# Variants of a nanobody against the HigA antidote protein

The target was a bacterial HigA family addiction module antidote protein.

Target sequence: MPTRAKRTAPSRRQPTHPGAILRQDVLPALALSVTHAARDLRVTRQTLHRLLSESTSVTPDMAVRLGKFCGNGPELWMRMQAAYDLWKAERALQDQVRAIPNRARRRPRLLPGGLRGDKPTRRGVRAEAP

Starting nanobody, numbered sequentially rather than by an antibody scheme: EVQVVESGGGLVQPGGSLRLSCAASGFTYSPRLYVIAWYRQAPGNQHERVAIIELDGDTEYPDSVKGRFTISRDNAKNTGYLQMNSLKSEDTAVYYCARRRFLRPPSDDFFYWGQGTQVTVSS

Backbone model:
């Protein structure tokens, strides 16, 4: 066993853009051309091409269309896009986020209560009562 | 008719490893369009999902197995796998493979289970 603790989590892989799922899996399975799919989705071919090339995001509008088109609801499409966008943002902002404090944490005490005579956490024998 | 069959269960000592397989057939669409998940059920408990692999290969695990279990898939063979390492007695359960179709037409089944394979971890 190695003697050194491994505390660092491995890097997450980049999530797949939902446009790639459409291009590689959905359209081939439905045997639909981009022209036909765009017509069914009620968008322009150019709009659909941009999504398939991953050069634009799934908007809520597009998620609703895709959710109906595939029968799997808009939330799935939004989650895929959000995961992709968050991964990119976390990588791009890594240094800046390191400088942002977590204001939800309680501050640790520099000197635990024994040195100053802070209120001891002495509990009675029956301390389980509310 | 869609069929899902698990295999690879058995008796193993604590700390040991097993690899479960999930073979499927009868899909309406390419195997690429089915999400694979593994669930387990011990007597007296509800089903617990222990791994899922999405169409894009993204995986999720509950804390109880994270780092020990790895889900994978081979779409050419229409087979999913669950590699289970560092097994503990609390991993003893029947393990089920589930397949969920990405495309969901109305009034059609899109979610399929196998009959399960027993995993027993005991010293």
């Amino acid at each position: 066993m190695p003697t050194r603790a491994k505390r660092t989590a491995p890097s997450r892989r980049q999530p797949t853009h939902p446009g790639a799922i459409l291009r590689q899996d959905v359209l081939p399975a439905l045997a639909l051309s981009v022209t036909h799919a765009a017509r069914d989705l009620r968008v322009t071919r150019q709009t659909l091409h941009r999504l398939l090339s991953e050069s634009t995001s799934v908007t809520p509008d597009m998620a609703v269309r895709l959710g109906k088109f595939c029968g799997n609801g808009p939330e799935l499409w939004m989650r895929m896009q959000a995961a992709y966008d968050l991964w990119k943002a976390e990588r791009a902002l890594q240094d800046q986020v390191r400088a942002i404090p977590n204001r939800a944490r309680r501050r640790p005490r520099l000197l635990p209560g024994g040195l100053r005579g802070d209120k001891p956490t002495r509990r009675g024998v029956r301390a389980e009562a509310p | 008719e869609v069929q899902v069959v698990e295999s690879g269960g058995g008796l193993v000592q604590p700390g040991g490893s097993l690899r479960l397989s999930c073979a499927a057939s009868g899909f309406t669409y390419s195997p690429r369009l089915y999400v694979i998940a593994w669930y387990r059920q011990a007597p007296g408990n509800q089903h617990e999902r222990v791994a899922i692999i999405e169409l894009d290969g993204d995986t999720e695990y509950p804390d109880s197995v994270k780092g020990r279990f790895t889900i994978s898939r081979d779409n050419a063979k229409n087979t999913g796998y669950l590699q289970m390492n560092s097994l503990k007695s609390e991993d003893t359960a029947v393990y089920y493979c589930a397949r969920r179709r990405f495309l969901r037409p109305p009034s059609d089944d899109f979610f399929y289970w196998g009959q399960g394979t027993q995993v027993t971890v005991s010293s």

All structures and outcomes below were computed, and none has been checked by experiment.

## Mutant 1: F102->Q

In the model, F102->Q appeared to leave the nanobody far worse at binding the target. F102, in CDR3, had nestled among the target's helical residues I21, V26, L76, W77 and M80, with a backbone hydrogen bond to target N72. With glutamine, the nanobody could not be placed reliably. A polar amide was probably a poor substitute for an aromatic ring in so greasy a pocket. The starting design remained the baseline.

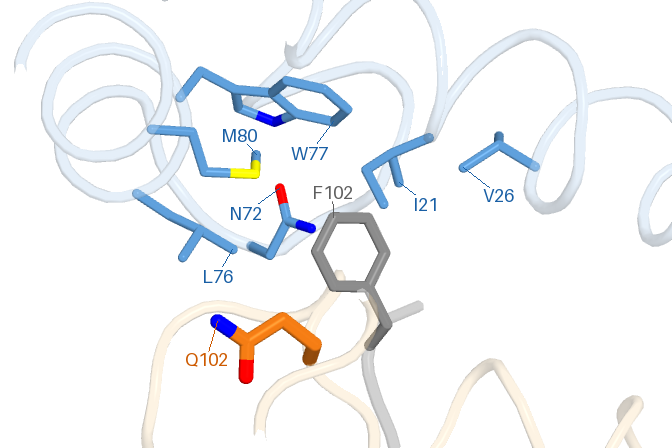
F102->Q laid onto the baseline pose, with the old side chain in gray, the new one in orange, and target I21, V26, N72, L76, W77 and M80 in blue. Dashes in these pictures mark polar contacts in a single prediction; the discussion ignores those that don't recur across predictions.

## Mutant 2: L103->D

Once the nanobody acquired L103->D, the complex was predicted to be much less stable. This CDR3 leucine had rested against target V26, L30 and C70, extending the hydrophobic contact made by its neighbor. The mutant gave no trustworthy pose, but a short, charged side chain would presumably shed water against that surface and get little in return. Leucine was kept.

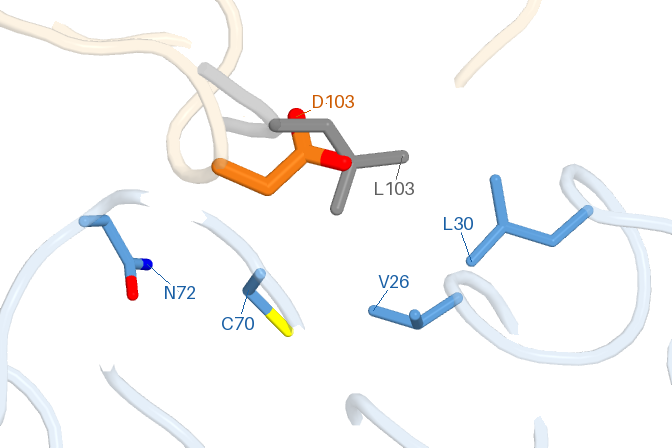
L103->D with target V26, L30, C70 and N72.

## Mutant 3: R32->N

Swapping in R32->N gave a far weaker predicted binder. In CDR1, R32 had formed a salt bridge with target D25. Asparagine has neither the charge nor the reach for that pairing, which was the likely reason, although the mutant's placement was too uncertain to inspect. The baseline stood.

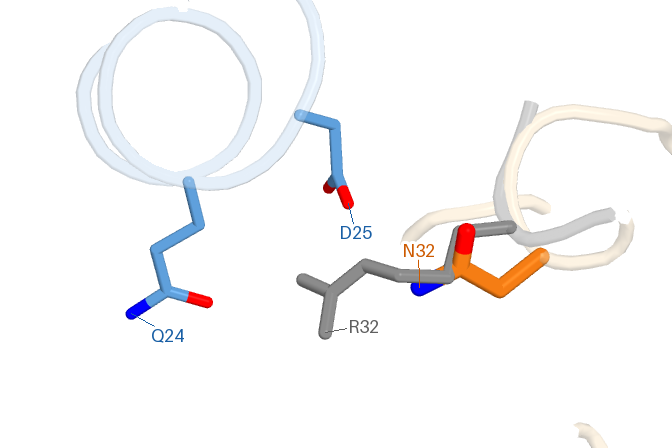
R32->N laid onto the baseline pose, beside target Q24 and D25.

## Mutant 4: G57->A

The computed effect of G57->A on binding was unfavorable. The CDR2 glycine had only grazed target R13, and alanine found no lasting partner. The pose shifted, however, and CDR3 suffered: F102 lost its packing against target I21 and V26, and R104 lost its main-chain hydrogen bond with target C70. The CDR2 loop may have needed glycine's backbone freedom to seat the nanobody properly. The change was dropped.

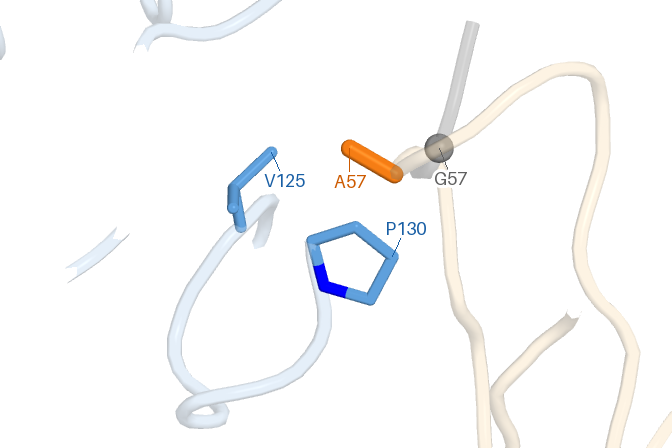
G57->A, with the baseline nanobody laid onto the new pose and target V125 and P130 drawn.

## Mutant 5: Y29->E

For the Y29->E mutant, modelled binding deteriorated. The CDR1 tyrosine had leaned on A29 in a target helix, whereas glutamate held no consistent contact and the nanobody moved. An alanine methyl group offers a ring something to lie against but offers a carboxylate nothing, which plausibly explained the loss. Tyrosine stayed.

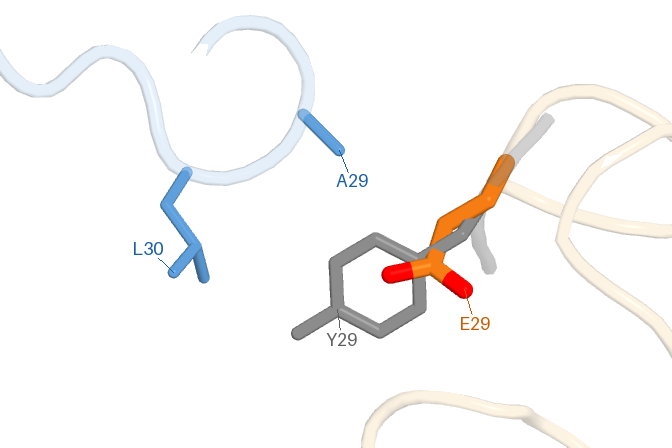
The nanobody's Y29->E change beside target A29 and L30.

## Mutant 6: D56->N

D56->N was predicted to strengthen binding. The CDR2 aspartate had made a backbone hydrogen bond to target R13 and packed against target T16. In the adjusted pose, asparagine still touched T16, formed a main-chain hydrogen bond with it, and also reached target M80. Meanwhile, the nanobody's R104 gave up its packing against target G71.

Since aspartate and asparagine are almost the same shape, a reasonable inference was that a neutral amide sat more comfortably than a charge at the edge of the hydrophobic patch. This mutant became the baseline.

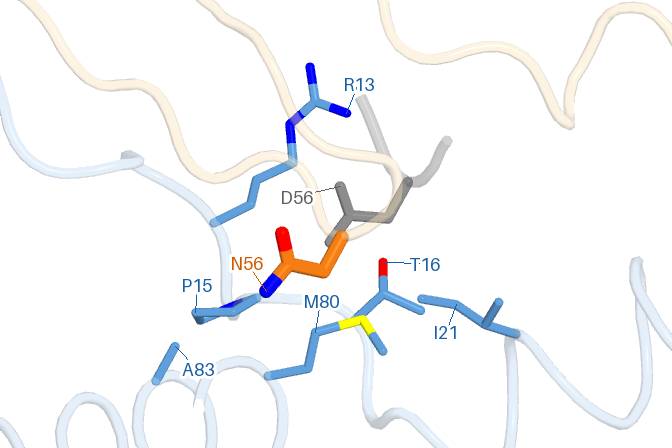
D56->N among target R13, P15, T16, I21, M80 and A83.

## Mutant 7: F102->Y

As modelled, F102->Y left the nanobody much worse at binding. In the new baseline, F102 still occupied the pocket of target I21, V26, L76, W77 and M80 and kept its backbone bond to target N72. Tyrosine adds only a hydroxyl, yet no dependable pose emerged. That suggested a pocket with no room, or no partner, for a polar group at the ring's tip. Phenylalanine was retained.

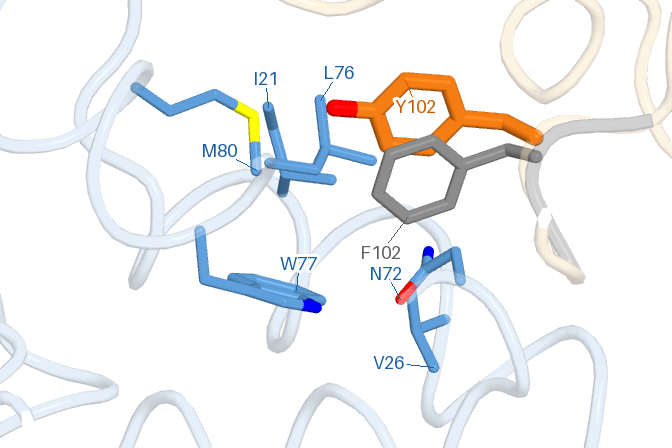
F102->Y laid onto the baseline pose, with target I21, V26, N72, L76, W77 and M80.

## Mutant 8: F102->Q

With F102->Q, this time alongside N56, the complex was expected to be far less stable than the baseline. The ring that had filled the target's hydrophobic pocket was gone, and again the nanobody found no convincing position. The gain in CDR2 evidently could not make up for losing this CDR3 anchor, and the baseline was unchanged.

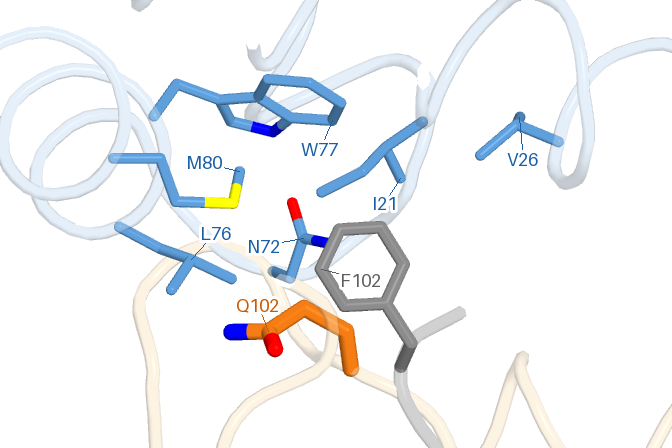
F102->Q laid onto the pose of the N56 baseline, among target I21, V26, N72, L76, W77 and M80.

## Mutant 9: L55->V

With L55->V swapped in, the nanobody ended up a stronger predicted binder. Both leucine and valine at this CDR2 position packed against target I21. The pose shifted, though, and the nanobody's Y29 regained the contact with target A29 seen in the starting design. The shorter, beta-branched side chain may have let the surrounding loops settle better while still covering the isoleucine. V55 joined N56 in the baseline.

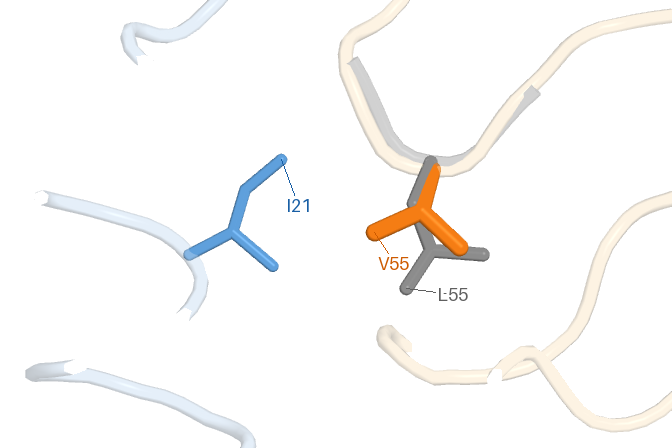
L55->V beside target I21.

## Mutant 10: D58->V

The predicted effect of D58->V on binding was favorable. This CDR2 position lay against target P15 both before and after the pose shifted, so no new partner accounted for the gain. Chemistry offered a likelier explanation, since a proline ring presents a nonpolar face that suits valine better than a carboxylate. V58 was carried forward with V55 and N56.

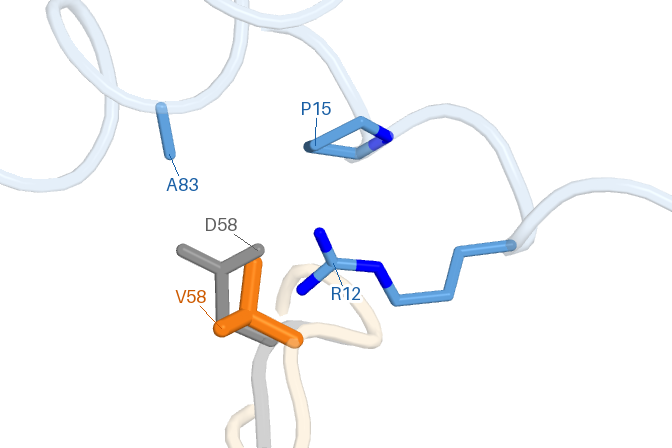
D58->V with target R12, P15 and A83.

## Mutant 11: P105->S

For the P105->S mutant, computed binding stayed about the same. The CDR3 proline had merely brushed target G71 and N72, and serine kept no regular contact. The pose moved and the nanobody's R104 packed against target G71 again, without evident benefit. Proline's rigidity seemed dispensable here, but the change was not adopted.

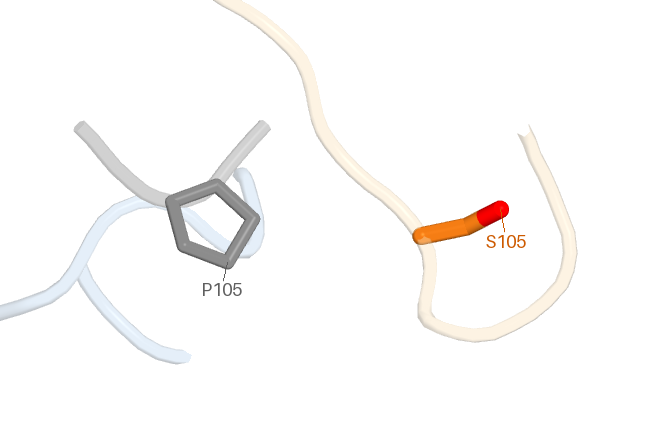
P105->S, with the baseline nanobody laid onto the new pose and no target residue near enough to draw.

## Mutant 12: L33->H

L33->H was predicted to weaken binding. The CDR1 leucine had packed against target D25, and histidine, in a shifted pose, kept that contact and added a hydrogen bond to the same residue. The contacts alone therefore did not explain the result. Possibly the new bond failed to repay the cost of removing water from a polar ring. Leucine remained in the baseline.

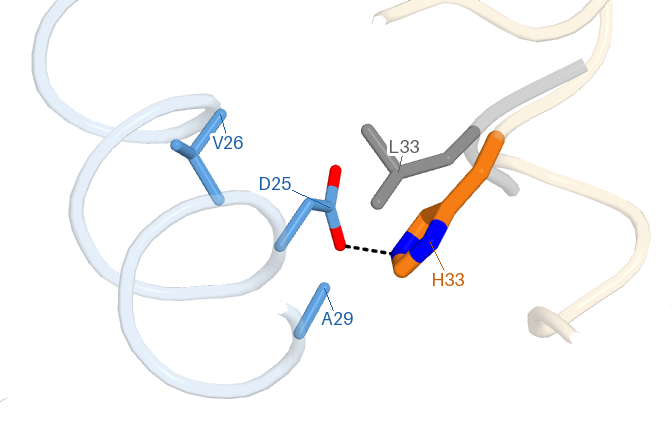
L33->H beside target D25, V26 and A29.

## Mutant 13: R104->L

In the model, R104->L appeared to leave the nanobody no better or worse at binding. By this stage R104, in CDR3, only skimmed target C70, G71 and N72, and leucine did likewise despite some movement of the pose. Arginine's charge seemed to contribute little there. The baseline was left as it was.

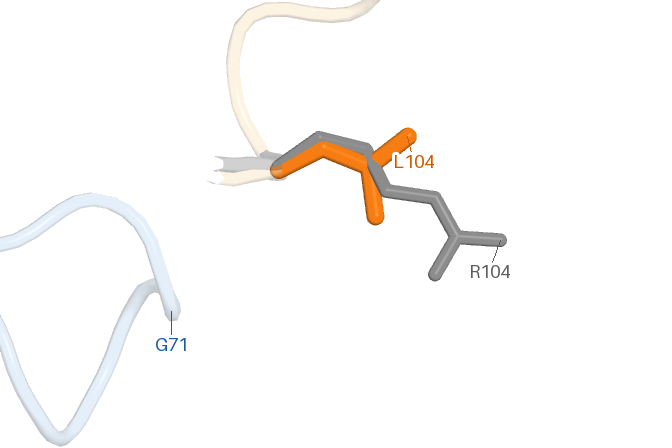
R104->L next to target G71.

## Mutant 14: R104->W

When the nanobody acquired R104->W, the predicted complex was about as stable as before. The pose shifted, but tryptophan made the same glancing contacts with target C70, G71 and N72 as arginine had. With charged, aliphatic and aromatic residues all faring alike, this side chain probably faced mostly toward solvent. Arginine was kept.

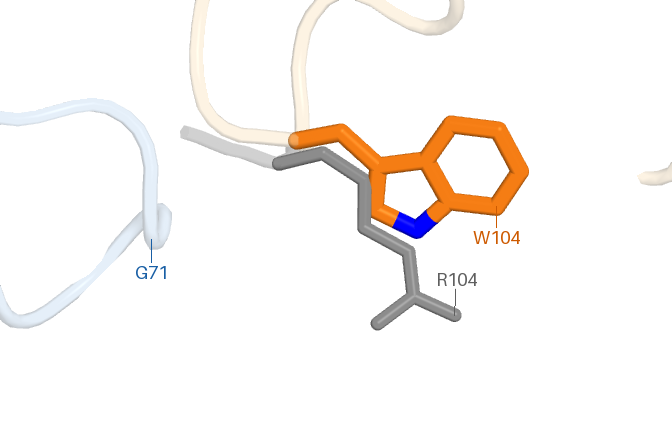
R104->W next to target G71.

## Mutant 15: P105->H

Swapping in P105->H gave predicted binding much like the baseline's. Proline's light touch on target G71 and N72 disappeared as the pose moved, and histidine established nothing lasting in its place. As with serine, the position appeared too peripheral to matter much, and proline stayed.

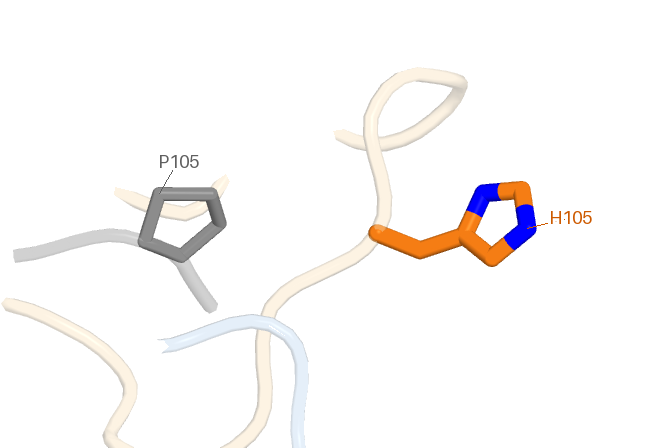
P105->H, with the baseline nanobody laid onto the new pose and no target residue within drawing distance.

## Mutant 16: N56->D

Restoring aspartate with N56->D was computed to be unfavorable for binding. Like asparagine, it made the main-chain hydrogen bond with target T16 and packed against target T16 and M80. It even added a salt bridge to target R79, which the nanobody's E54 also touched in the shifted pose.

These contacts gave no obvious reason for a loss, but the result agreed with mutant 6: asparagine was preferred in both backgrounds. Partly burying a charge beside the target's methionine may have cost more than the salt bridge returned. N56 was retained.

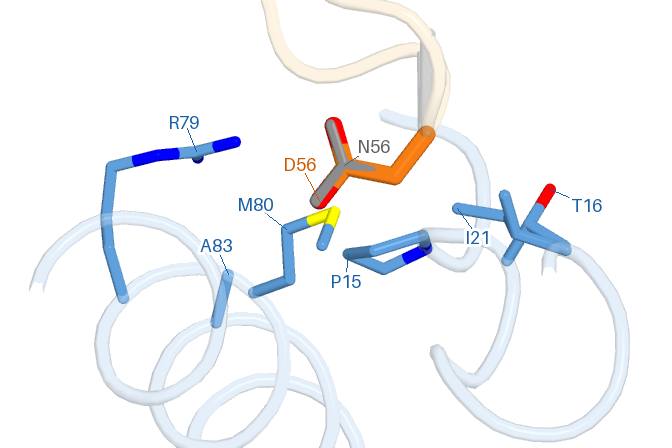
N56->D, with the baseline nanobody laid onto the new pose among target P15, T16, I21, R79, M80 and A83.

## Mutant 17: V55->P

For the V55->P mutant, modelled binding declined. Valine had sat against target I21, which proline scarcely reached. The shifted pose brought a hydrogen bond from the nanobody's S30 to target D25 and a salt bridge from its E54 to target R79, but these did not compensate. Looser hydrophobic packing, perhaps with proline's constraint on the CDR2 backbone, was the probable cause. Valine stayed.

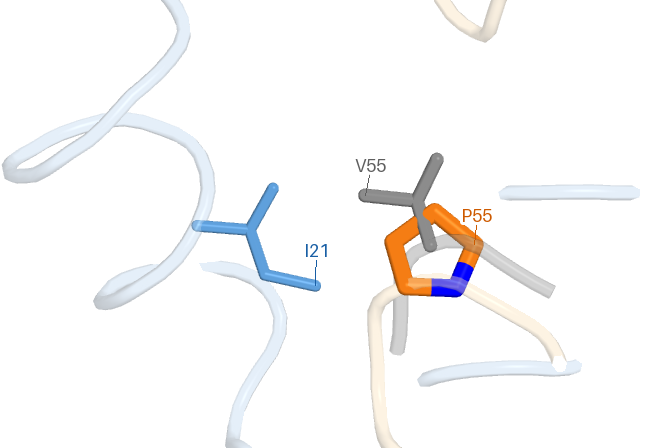
V55->P beside target I21.

## The top-ranked design and what the target favors

The best design was mutant 10, which carried L55->V, D56->N and D58->V, all in CDR2. It was predicted to bind far better than the starting nanobody, and its interface was modelled with confidence.

Final sequence: EVQVVESGGGLVQPGGSLRLSCAASGFTYSPRLYVIAWYRQAPGNQHERVAIIEVNGVTEYPDSVKGRFTISRDNAKNTGYLQMNSLKSEDTAVYYCARRRFLRPPSDDFFYWGQGTQVTVSS

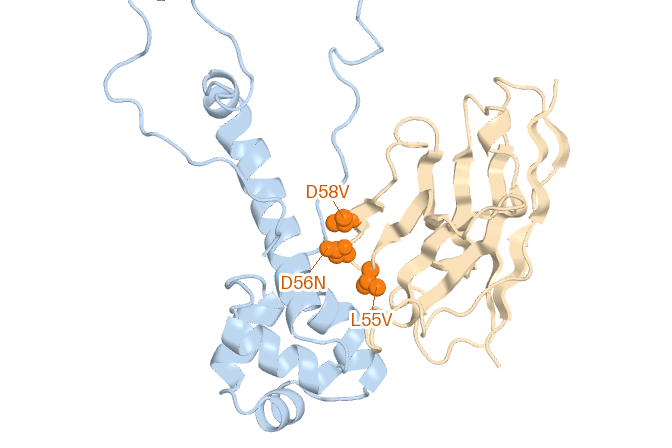
The whole final complex, with the target in pale blue, the nanobody in pale orange, and the changed side chains V55, N56 and V58 as orange spheres.

Above all, the predictions favored a hydrophobic anchor in CDR3, with F102 in the pocket of target I21, V26, L76, W77 and M80, and L103 against target V26 and C70. The polar replacements tried there were very costly, even a single added hydroxyl. In CDR1 they strongly favored the long, positive R32 opposite target D25, supported by L33 against the same aspartate and the aromatic Y29 on target A29.

In CDR2 the preference was for compact, uncharged residues: V55 on target I21, N56 against target T16 and M80, V58 on target P15, and a flexible glycine at 57. Nanobody positions 104 and 105 were indifferent to the changes tried.

The predictions argued against acidic residues at nanobody positions 29, 56, 58 and 103, proline at 55 and histidine at 33. They also argued against judging a change by its new hydrogen bonds or salt bridges alone, since several mutants gained these and were still predicted to bind less well.